# Mutating a minibinder against methylated-DNA--protein-cysteine methyltransferase

The target was a bacterial methylated-DNA--protein-cysteine methyltransferase.

Target sequence: MGIAEDDGQIAHVFFEKDSPSVGDEDGEAPVLQEAFQQLNAYFQGRLKTFSLPLCLKGTVFQHKVWQATLQCPYGRTTTYKDLAVYINNPKASRAVGLALNKNPLPIFIPCHRVLGRYGDLTGYRGGLALKETLLQWERGKYS

Starting binder sequence: MSAVEEVEREARRQPPIYVGILMMVYYYQGRLSDEEFERVLDEFEERYRRNRIFREFVKFLRSIRQ

Here is the predicted structure of the unmutated complex.
Amino acid sequence: MGIAEDDGQIAHVFFEKDSPSVGDEDGEAPVLQEAFQQLNAYFQGRLKTFSLPLCLKGTVFQHKVWQATLQCPYGRTTTYKDLAVYINNPKASRAVGLALNKNPLPIFIPCHRVLGRYGDLTGYRGGLALKETLLQWERGKYS
Amino acid sequence: MSAVEEVEREARRQPPIYVGILMMVYYYQGRLSDEEFERVLDEFEERYRRNRIFREFVKFLRSIRQ
Repeated sequence: MGIAEDDGQIAHVFFEKDSPSVGDEDGEAPVLQEAFQQLNAYFQGRLKTFSLPLCLKGTVFQHKVWQATLQCPYGRTTTYKDLAVYINNPKASRAVGLALNKNPLPIFIPCHRVLGRYGDLTGYRGGLALKETLLQWERGKYS
Repeated sequence: MSAVEEVEREARRQPPIYVGILMMVYYYQGRLSDEEFERVLDEFEERYRRNRIFREFVKFLRSIRQ
């Protein structure tokens, strides 16, 4: 499944190798092109806050985690524990990690900014090397 | 392992969005030349040829060089 334009909103990301090729999807391209342009601007260092209409499909708990993660600003980090506290479920740090592993919109929902208590990377769906690279990129020291 | 080889390795391990993210980061870091970036895009396009959204993403990624 790739990015789905659900009523003019970005609902999914590119997790699947295949997607159904149905209908004329050119009419949905403006939202995709805007998302691509913002993603490119992010990697150029020109964009630090995304302004996209997101439609997040998941459980109530997943939504809470993803929404809390959206509050972590560019160049900053938070922890699994701090997110758990933020969503009023302070004992749920492991469940927070599992919800972040299911993040449908990486980069747009910045789960790479969530660390363990001691600054350890712990996990990332895209691999720890990529997580570290994204964090260093946001710090702006070297690219 | 070269940046190209690393991207190709991750393409076998990761969802396509993470591969695309890695390509963009390495390109803007200068770890992929224009020629290497195009080579990886050709492979990415073929690997995901049945996914219209990823075909549009590849078209977009080619355009960032221009």

Every structure and binding effect described here was predicted by computation rather than measured.

## Design 1: V25->L

V25->L — predicted call: better. In the binder's second helix, V25 had rested against target F43 and T133. Leucine kept both and also reached L134 and W137, so the gain probably came from covering more of this largely hydrophobic patch. This became the working design.

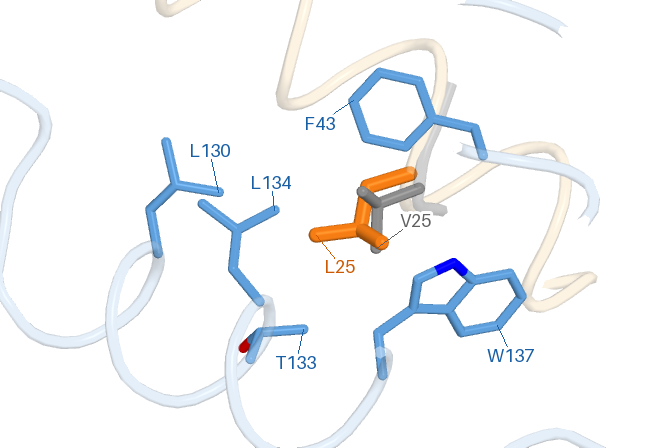
V25->L beside target F43, T133, L134 and W137, with the old side chain gray, the new one orange and target residues blue. Only one of the repeated predictions is pictured each time, with dashes for its possible hydrogen bonds; the discussion ignores those that don't recur across predictions.

## Design 2: F57->M

F57->M weakened predicted binding. Both side chains at this position in the binder's fourth helix touched target F36, but with methionine the binder shifted, gaining some contacts and losing others. A flexible chain may have been a poorer partner for F36 than a flat aromatic ring. F57 stayed.

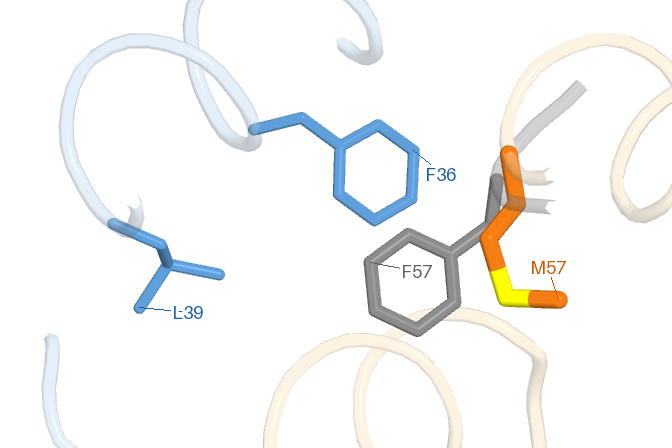
F57->M with target F36 and L39.

## Design 3: Y28->R

The binder bearing Y28->R was predicted to engage the target far less tightly than the working design. Y28, in the second helix, had hydrogen-bonded to target N40 and lain against N40, F43, Q44 and W137. Arginine bonded to the F43 backbone instead and gave up N40 and W137. The site seemed to suit tyrosine's pairing of a ring with a hydroxyl, and Y28 was retained.

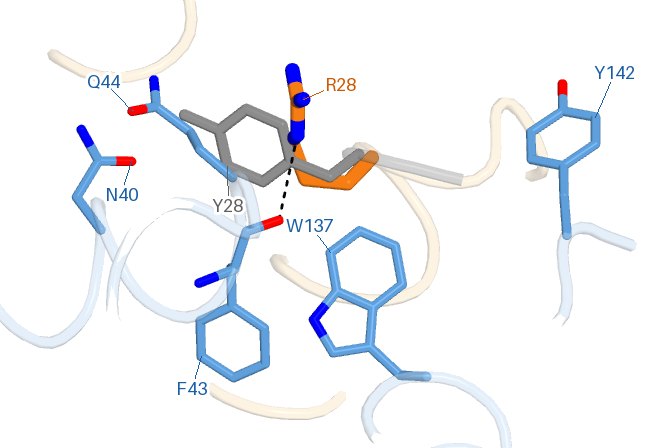
Y28->R among target N40, F43, Q44 and W137.

## Design 4: I17->M

The I17->M variant — dropped, with weaker predicted binding. Early in the binder's second helix, I17 had touched target P106, whereas methionine found no stable partner. Binder I21 also lost P106, and binder I53 lost target L32. In this setting, the swap apparently loosened the surrounding packing.

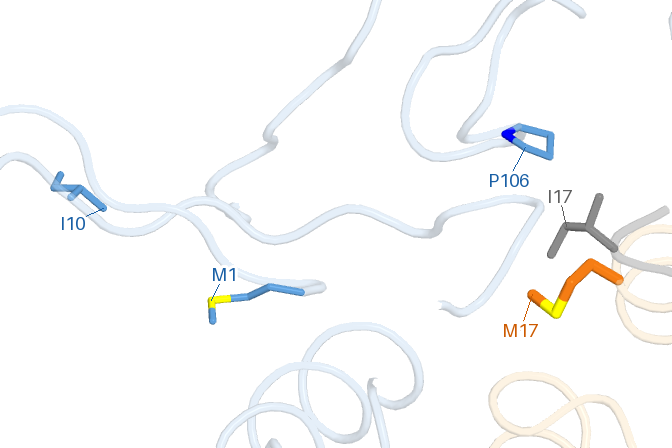
I17->M near target P106.

## Design 5: Y28->M

What Y28->M produced was much weaker predicted binding. Methionine preserved the binder's contacts with target F43 and W137 but lost Q44 and the hydrogen bond to N40, and the binder moved. Together with the arginine result, this suggested that neither a polar tip nor hydrophobic bulk could stand in for tyrosine. The mutation was discarded.

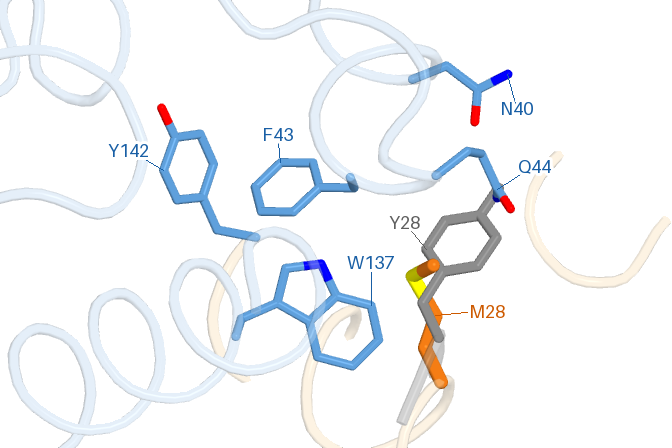
Y28->M among target N40, F43, Q44 and W137.

## Design 6: E56->N

E56->N — predicted call: worse. In the binder's fourth helix, E56 had only grazed target L32, Q33 and F36. Asparagine made a hydrogen bond to the backbone of target G27, so the contacts did not explain the decline. Asparagine's low preference for helices was one possible cause. The working design was unchanged.

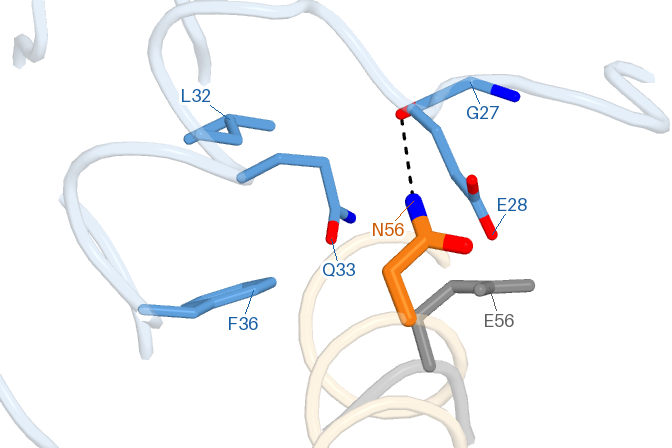
E56->N with target G27, L32, Q33 and F36.

## Design 7: I17->M, Q29->M and E56->A

Together, I17->M, Q29->M and E56->A strengthened predicted binding. This time binder M17 held on to target P106. At the end of the second helix, M29 kept glutamine's contact with target W137 and traded Y142 for T133. The small A56 settled against target G27 and F36.

Both of the latter mutations put nonpolar side chains beside aromatic rings, a plausible benefit. Since I17->M alone had been unfavorable, the gain probably came from them or from the combination, though no single mutation could be credited. All three entered the working design.

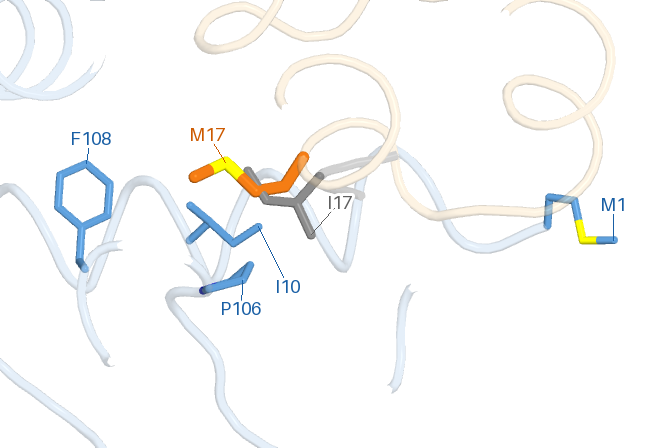
I17->M near target P106 and F108.

## Design 8: L25->A

The binder bearing L25->A was predicted to engage the target more tightly than the working design. Alanine kept only target F43, giving up T133, L134 and W137, and the binder repositioned. Its M17 and I21 moved from target P106 to F15, and E10, in its first helix, reached target A129.

Leucine had earlier beaten valine here, so smaller was not simply better. More likely, with the intervening mutations present, removing bulk allowed a better overall fit. A25 was carried forward.

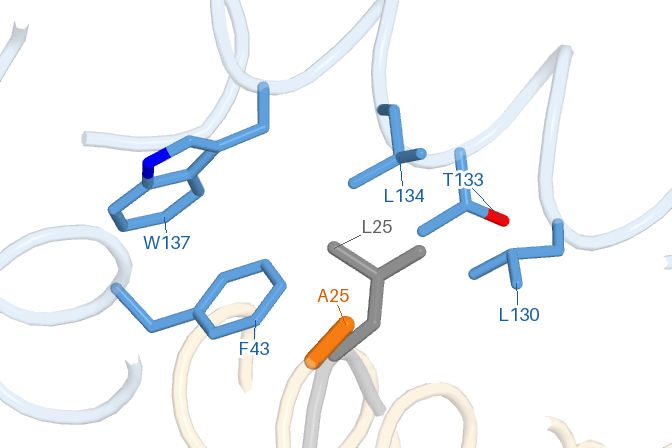
L25->A with target F43, T133, L134 and W137.

## Design 9: F57->R

The F57->R variant — dropped, with far weaker predicted binding. Binder F57 had lain against target F36; with arginine, the binder could not be placed reliably, so no new contacts could be read. Putting a charge at a hydrophobic contact was a likely cause.

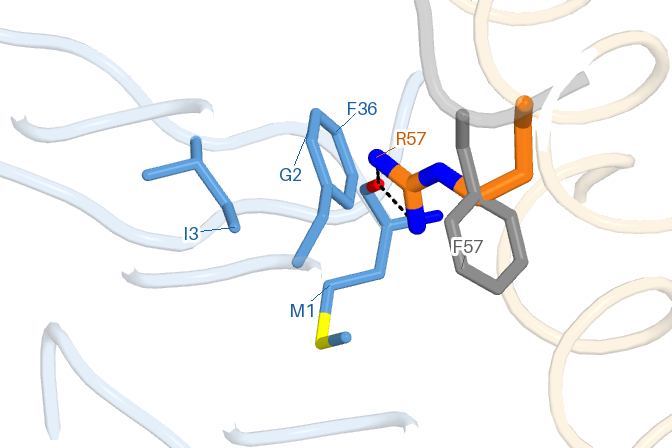
F57->R with target I3 and F36.

## Design 10: K59->Y

What K59->Y produced was essentially unaltered predicted binding. K59, in the binder's fourth helix, had formed a salt bridge with target E28, while tyrosine made no lasting contact. The ion pair apparently contributed little, as is common when water competes for the charges. K59 remained.

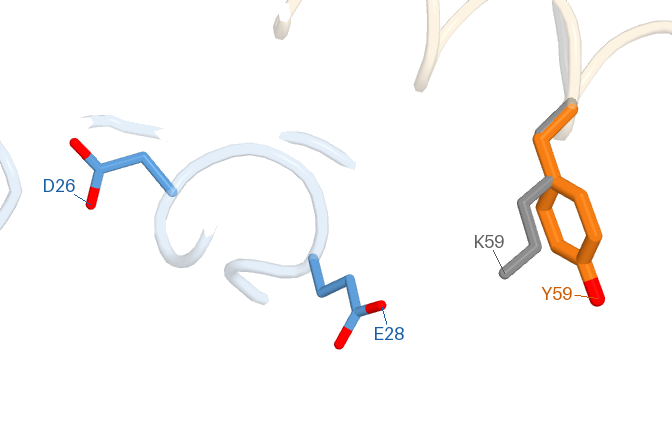
K59->Y near target D26 and E28.

## Design 11: Y18->M, R52->Q and F57->I

Y18->M, R52->Q and F57->I — predicted call: much worse. Y18, in the binder's second helix, had spanned target F15, P106, R125, G126 and L130; methionine let go of R125 and L130. R52, early in the fourth helix, had shared a backbone hydrogen bond with target S19 and touched S21 and G27, whereas glutamine bonded to the S21 backbone. I57 still met target F36.

The loss of either aromatic ring could have mattered, but the effects could not be separated. None of the mutations was kept.

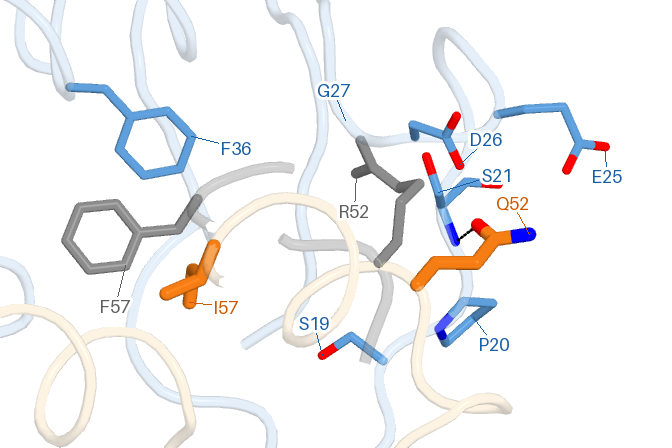
R52->Q and F57->I with target S19, S21, G27 and F36.

## Design 12: M17->L, M24->Q and R52->Q

Combining M17->L, M24->Q and R52->Q sharply weakened predicted binding. Binder L17 kept target F14 but lost F15. M24, in the second helix, had covered target L39, N40 and F43; glutamine hydrogen-bonded to N40 but released L39. Binder Q52 touched target D26 in place of S19, S21 and G27, and its neighbors N51 and I53 also lost contacts. Thinner hydrophobic packing and a looser hold on the target loop were both plausible causes. The set was rejected.

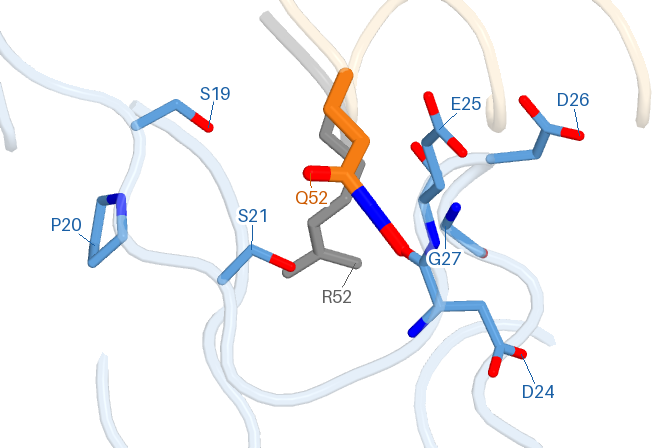
R52->Q with target S19, S21, D26 and G27.

## Design 13: Y18->F, I21->K and M29->K

The binder bearing Y18->F, I21->K and M29->K was predicted to engage the target far less tightly than the working design. No trustworthy placement emerged. Binder I21, midway along the second helix, had sat among target F15, L39, F43 and I107, and M29 against T133, W137 and Y142. Burying a lysine at position 21 was the leading suspect, though it was not separated from the second lysine or Y18's missing hydroxyl. All three were discarded.

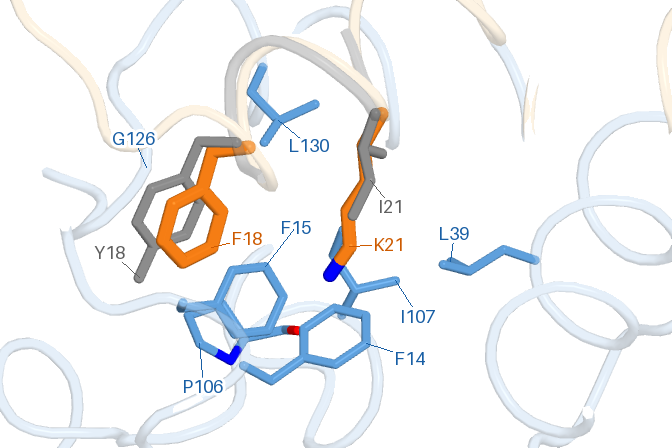
I21->K and Y18->F laid onto the earlier design's pose, with target F15, L39, P106, I107 and L130.

## Design 14: A3->E, A25->V and A56->R

The variant with A3->E, A25->V and A56->R — dropped, with weaker predicted binding. Position 3, in the binder's first helix, made no consistent contact either way. Binder V25 added target T133 and W137, while R56 formed a salt bridge with target D24 and a hydrogen bond to the G27 backbone. Binder E10 lost target A129. The larger side chains may have disturbed the fit that the alanines allowed, but the contacts gave no clear explanation.

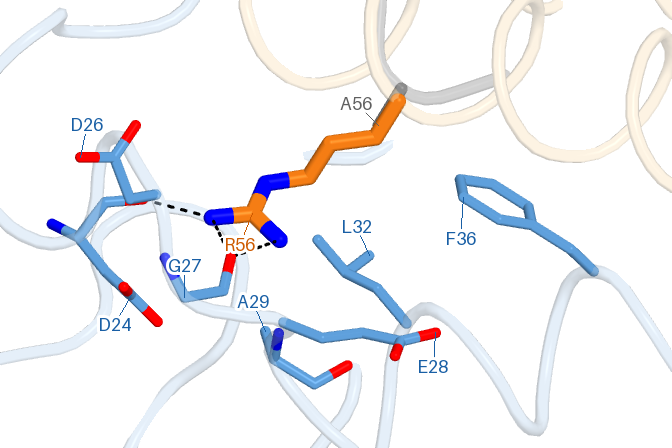
A56->R with target D24, G27 and F36.

## Design 15: M17->F

What M17->F produced was far weaker predicted binding. Binder M17 had nestled against target F14 and F15, but phenylalanine met I3 and P106 instead. The binder shifted, and its Y18 lost F15 as well. The rigid ring probably could not fit where methionine had, and M17 stayed.

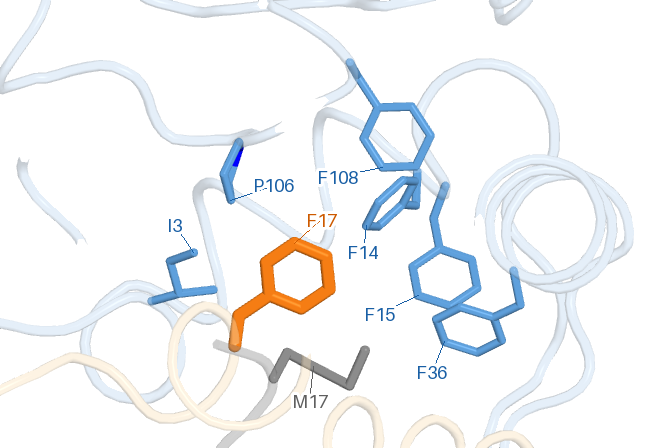
M17->F with target I3, F14, F15 and P106.

## Design 16: E10->Y, M24->Y and R52->N

E10->Y, M24->Y and R52->N — predicted call: worse. Binder Y10 kept target A129, reached L130 and hydrogen-bonded to the G126 backbone. Binder Y24 bonded to target N40 but lost L39. N52 merely brushed the target loop around S19 and S21, without the earlier backbone bond. Those losses may have outweighed the new bonds, although no mutation was isolated. The working design stood.

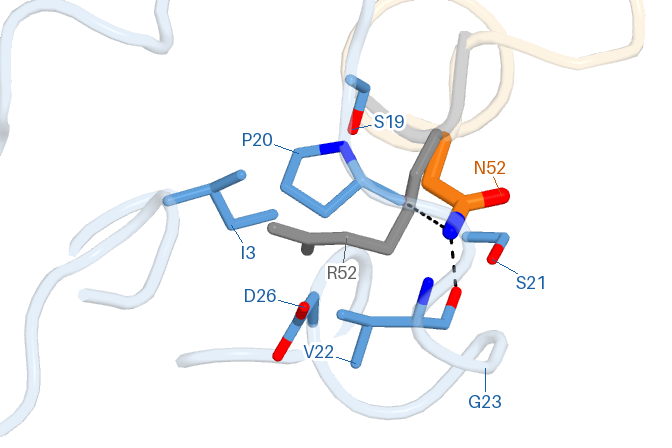
R52->N with target S19, S21 and G23.

## Design 17: F60->S

F60->S greatly weakened predicted binding. F60, in the binder's fourth helix, had covered target F36, Q37 and N40. Serine still touched F36 and hydrogen-bonded to N40, but lost Q37, and binder R52 came away from target S19 and S21. A small polar group apparently could not replace the ring's broad surface. F60 was retained.

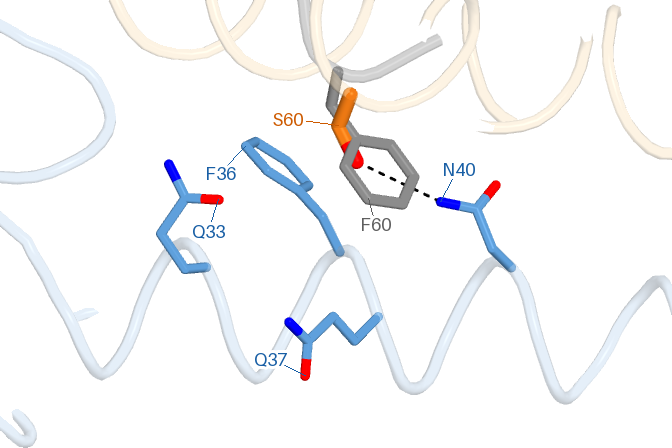
F60->S with target F36, Q37 and N40.

## Design 18: N51->E

The binder bearing N51->E was predicted to engage the target less tightly than the working design. N51, in the loop before the binder's fourth helix, had hydrogen-bonded to the backbone of target K17. Glutamate made no stable contact, and binder P16 and R52 also lost their hold on that target loop. Glutamate cannot donate a hydrogen bond as asparagine does, and nearby target E16 and D18 may have repelled it. N51 stayed.

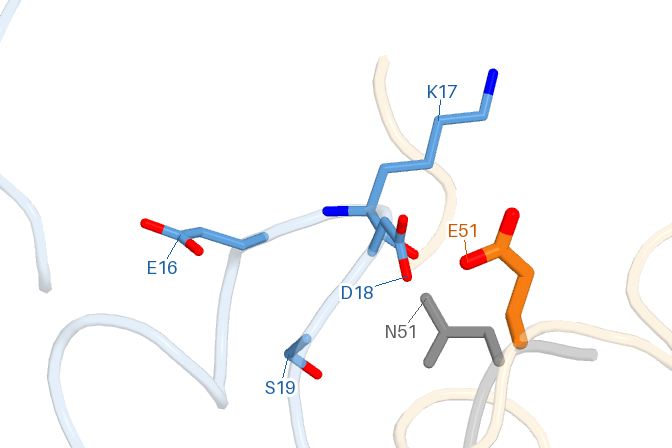
N51->E with target E16, K17, D18 and S19.

## The final design

Design 8 was the best overall, differing from the start by I17->M, V25->A, Q29->M and E56->A. Its interface was modelled with confidence, and its predicted binding was far better than the starting binder's.

Final binder sequence: MSAVEEVEREARRQPPMYVGILMMAYYYMGRLSDEEFERVLDEFEERYRRNRIFRAFVKFLRSIRQ

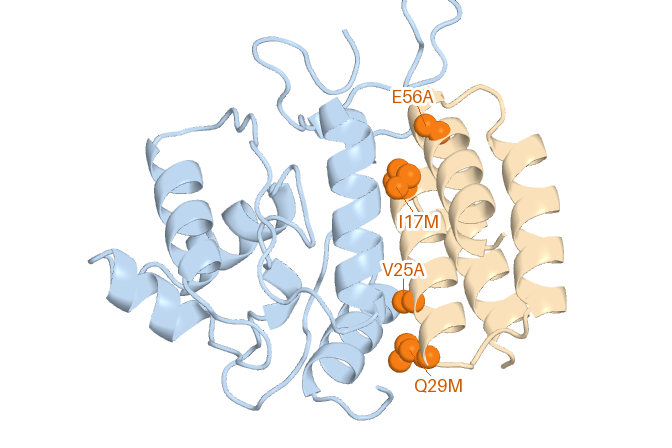
The whole final complex, with the target pale blue, the binder pale orange and side chains that differ from the start as orange spheres.

## What this target wanted from a binder

The predictions favored a largely hydrophobic face built from the binder's second and fourth helices. The clearest requirements were aromatic: Y28 against target F43 with a hydrogen bond to N40, F57 against F36, and F60 across F36, Q37 and N40. Binder Y18, I21 and M24 filled out this face, though they were changed only in combinations.

In the final arrangement, the predictions favored flexible methionine at binder position 17, against target F14 and F15, and alanine at 25; both preferences depended on context. Nonpolar M29 and small A56 were supported only as part of a group. Binder N51 and R52 held the backbone of the target loop at K17 and S19, whereas the K59 salt bridge appeared dispensable.

The predictions argued against charges on the hydrophobic face, removing the rings at 28, 57 or 60, and placing phenylalanine at 17 or glutamate at 51. New hydrogen bonds and salt bridges repeatedly appeared in designs with weaker predicted binding, so preserving the overall fit seemed to matter more than adding polar contacts.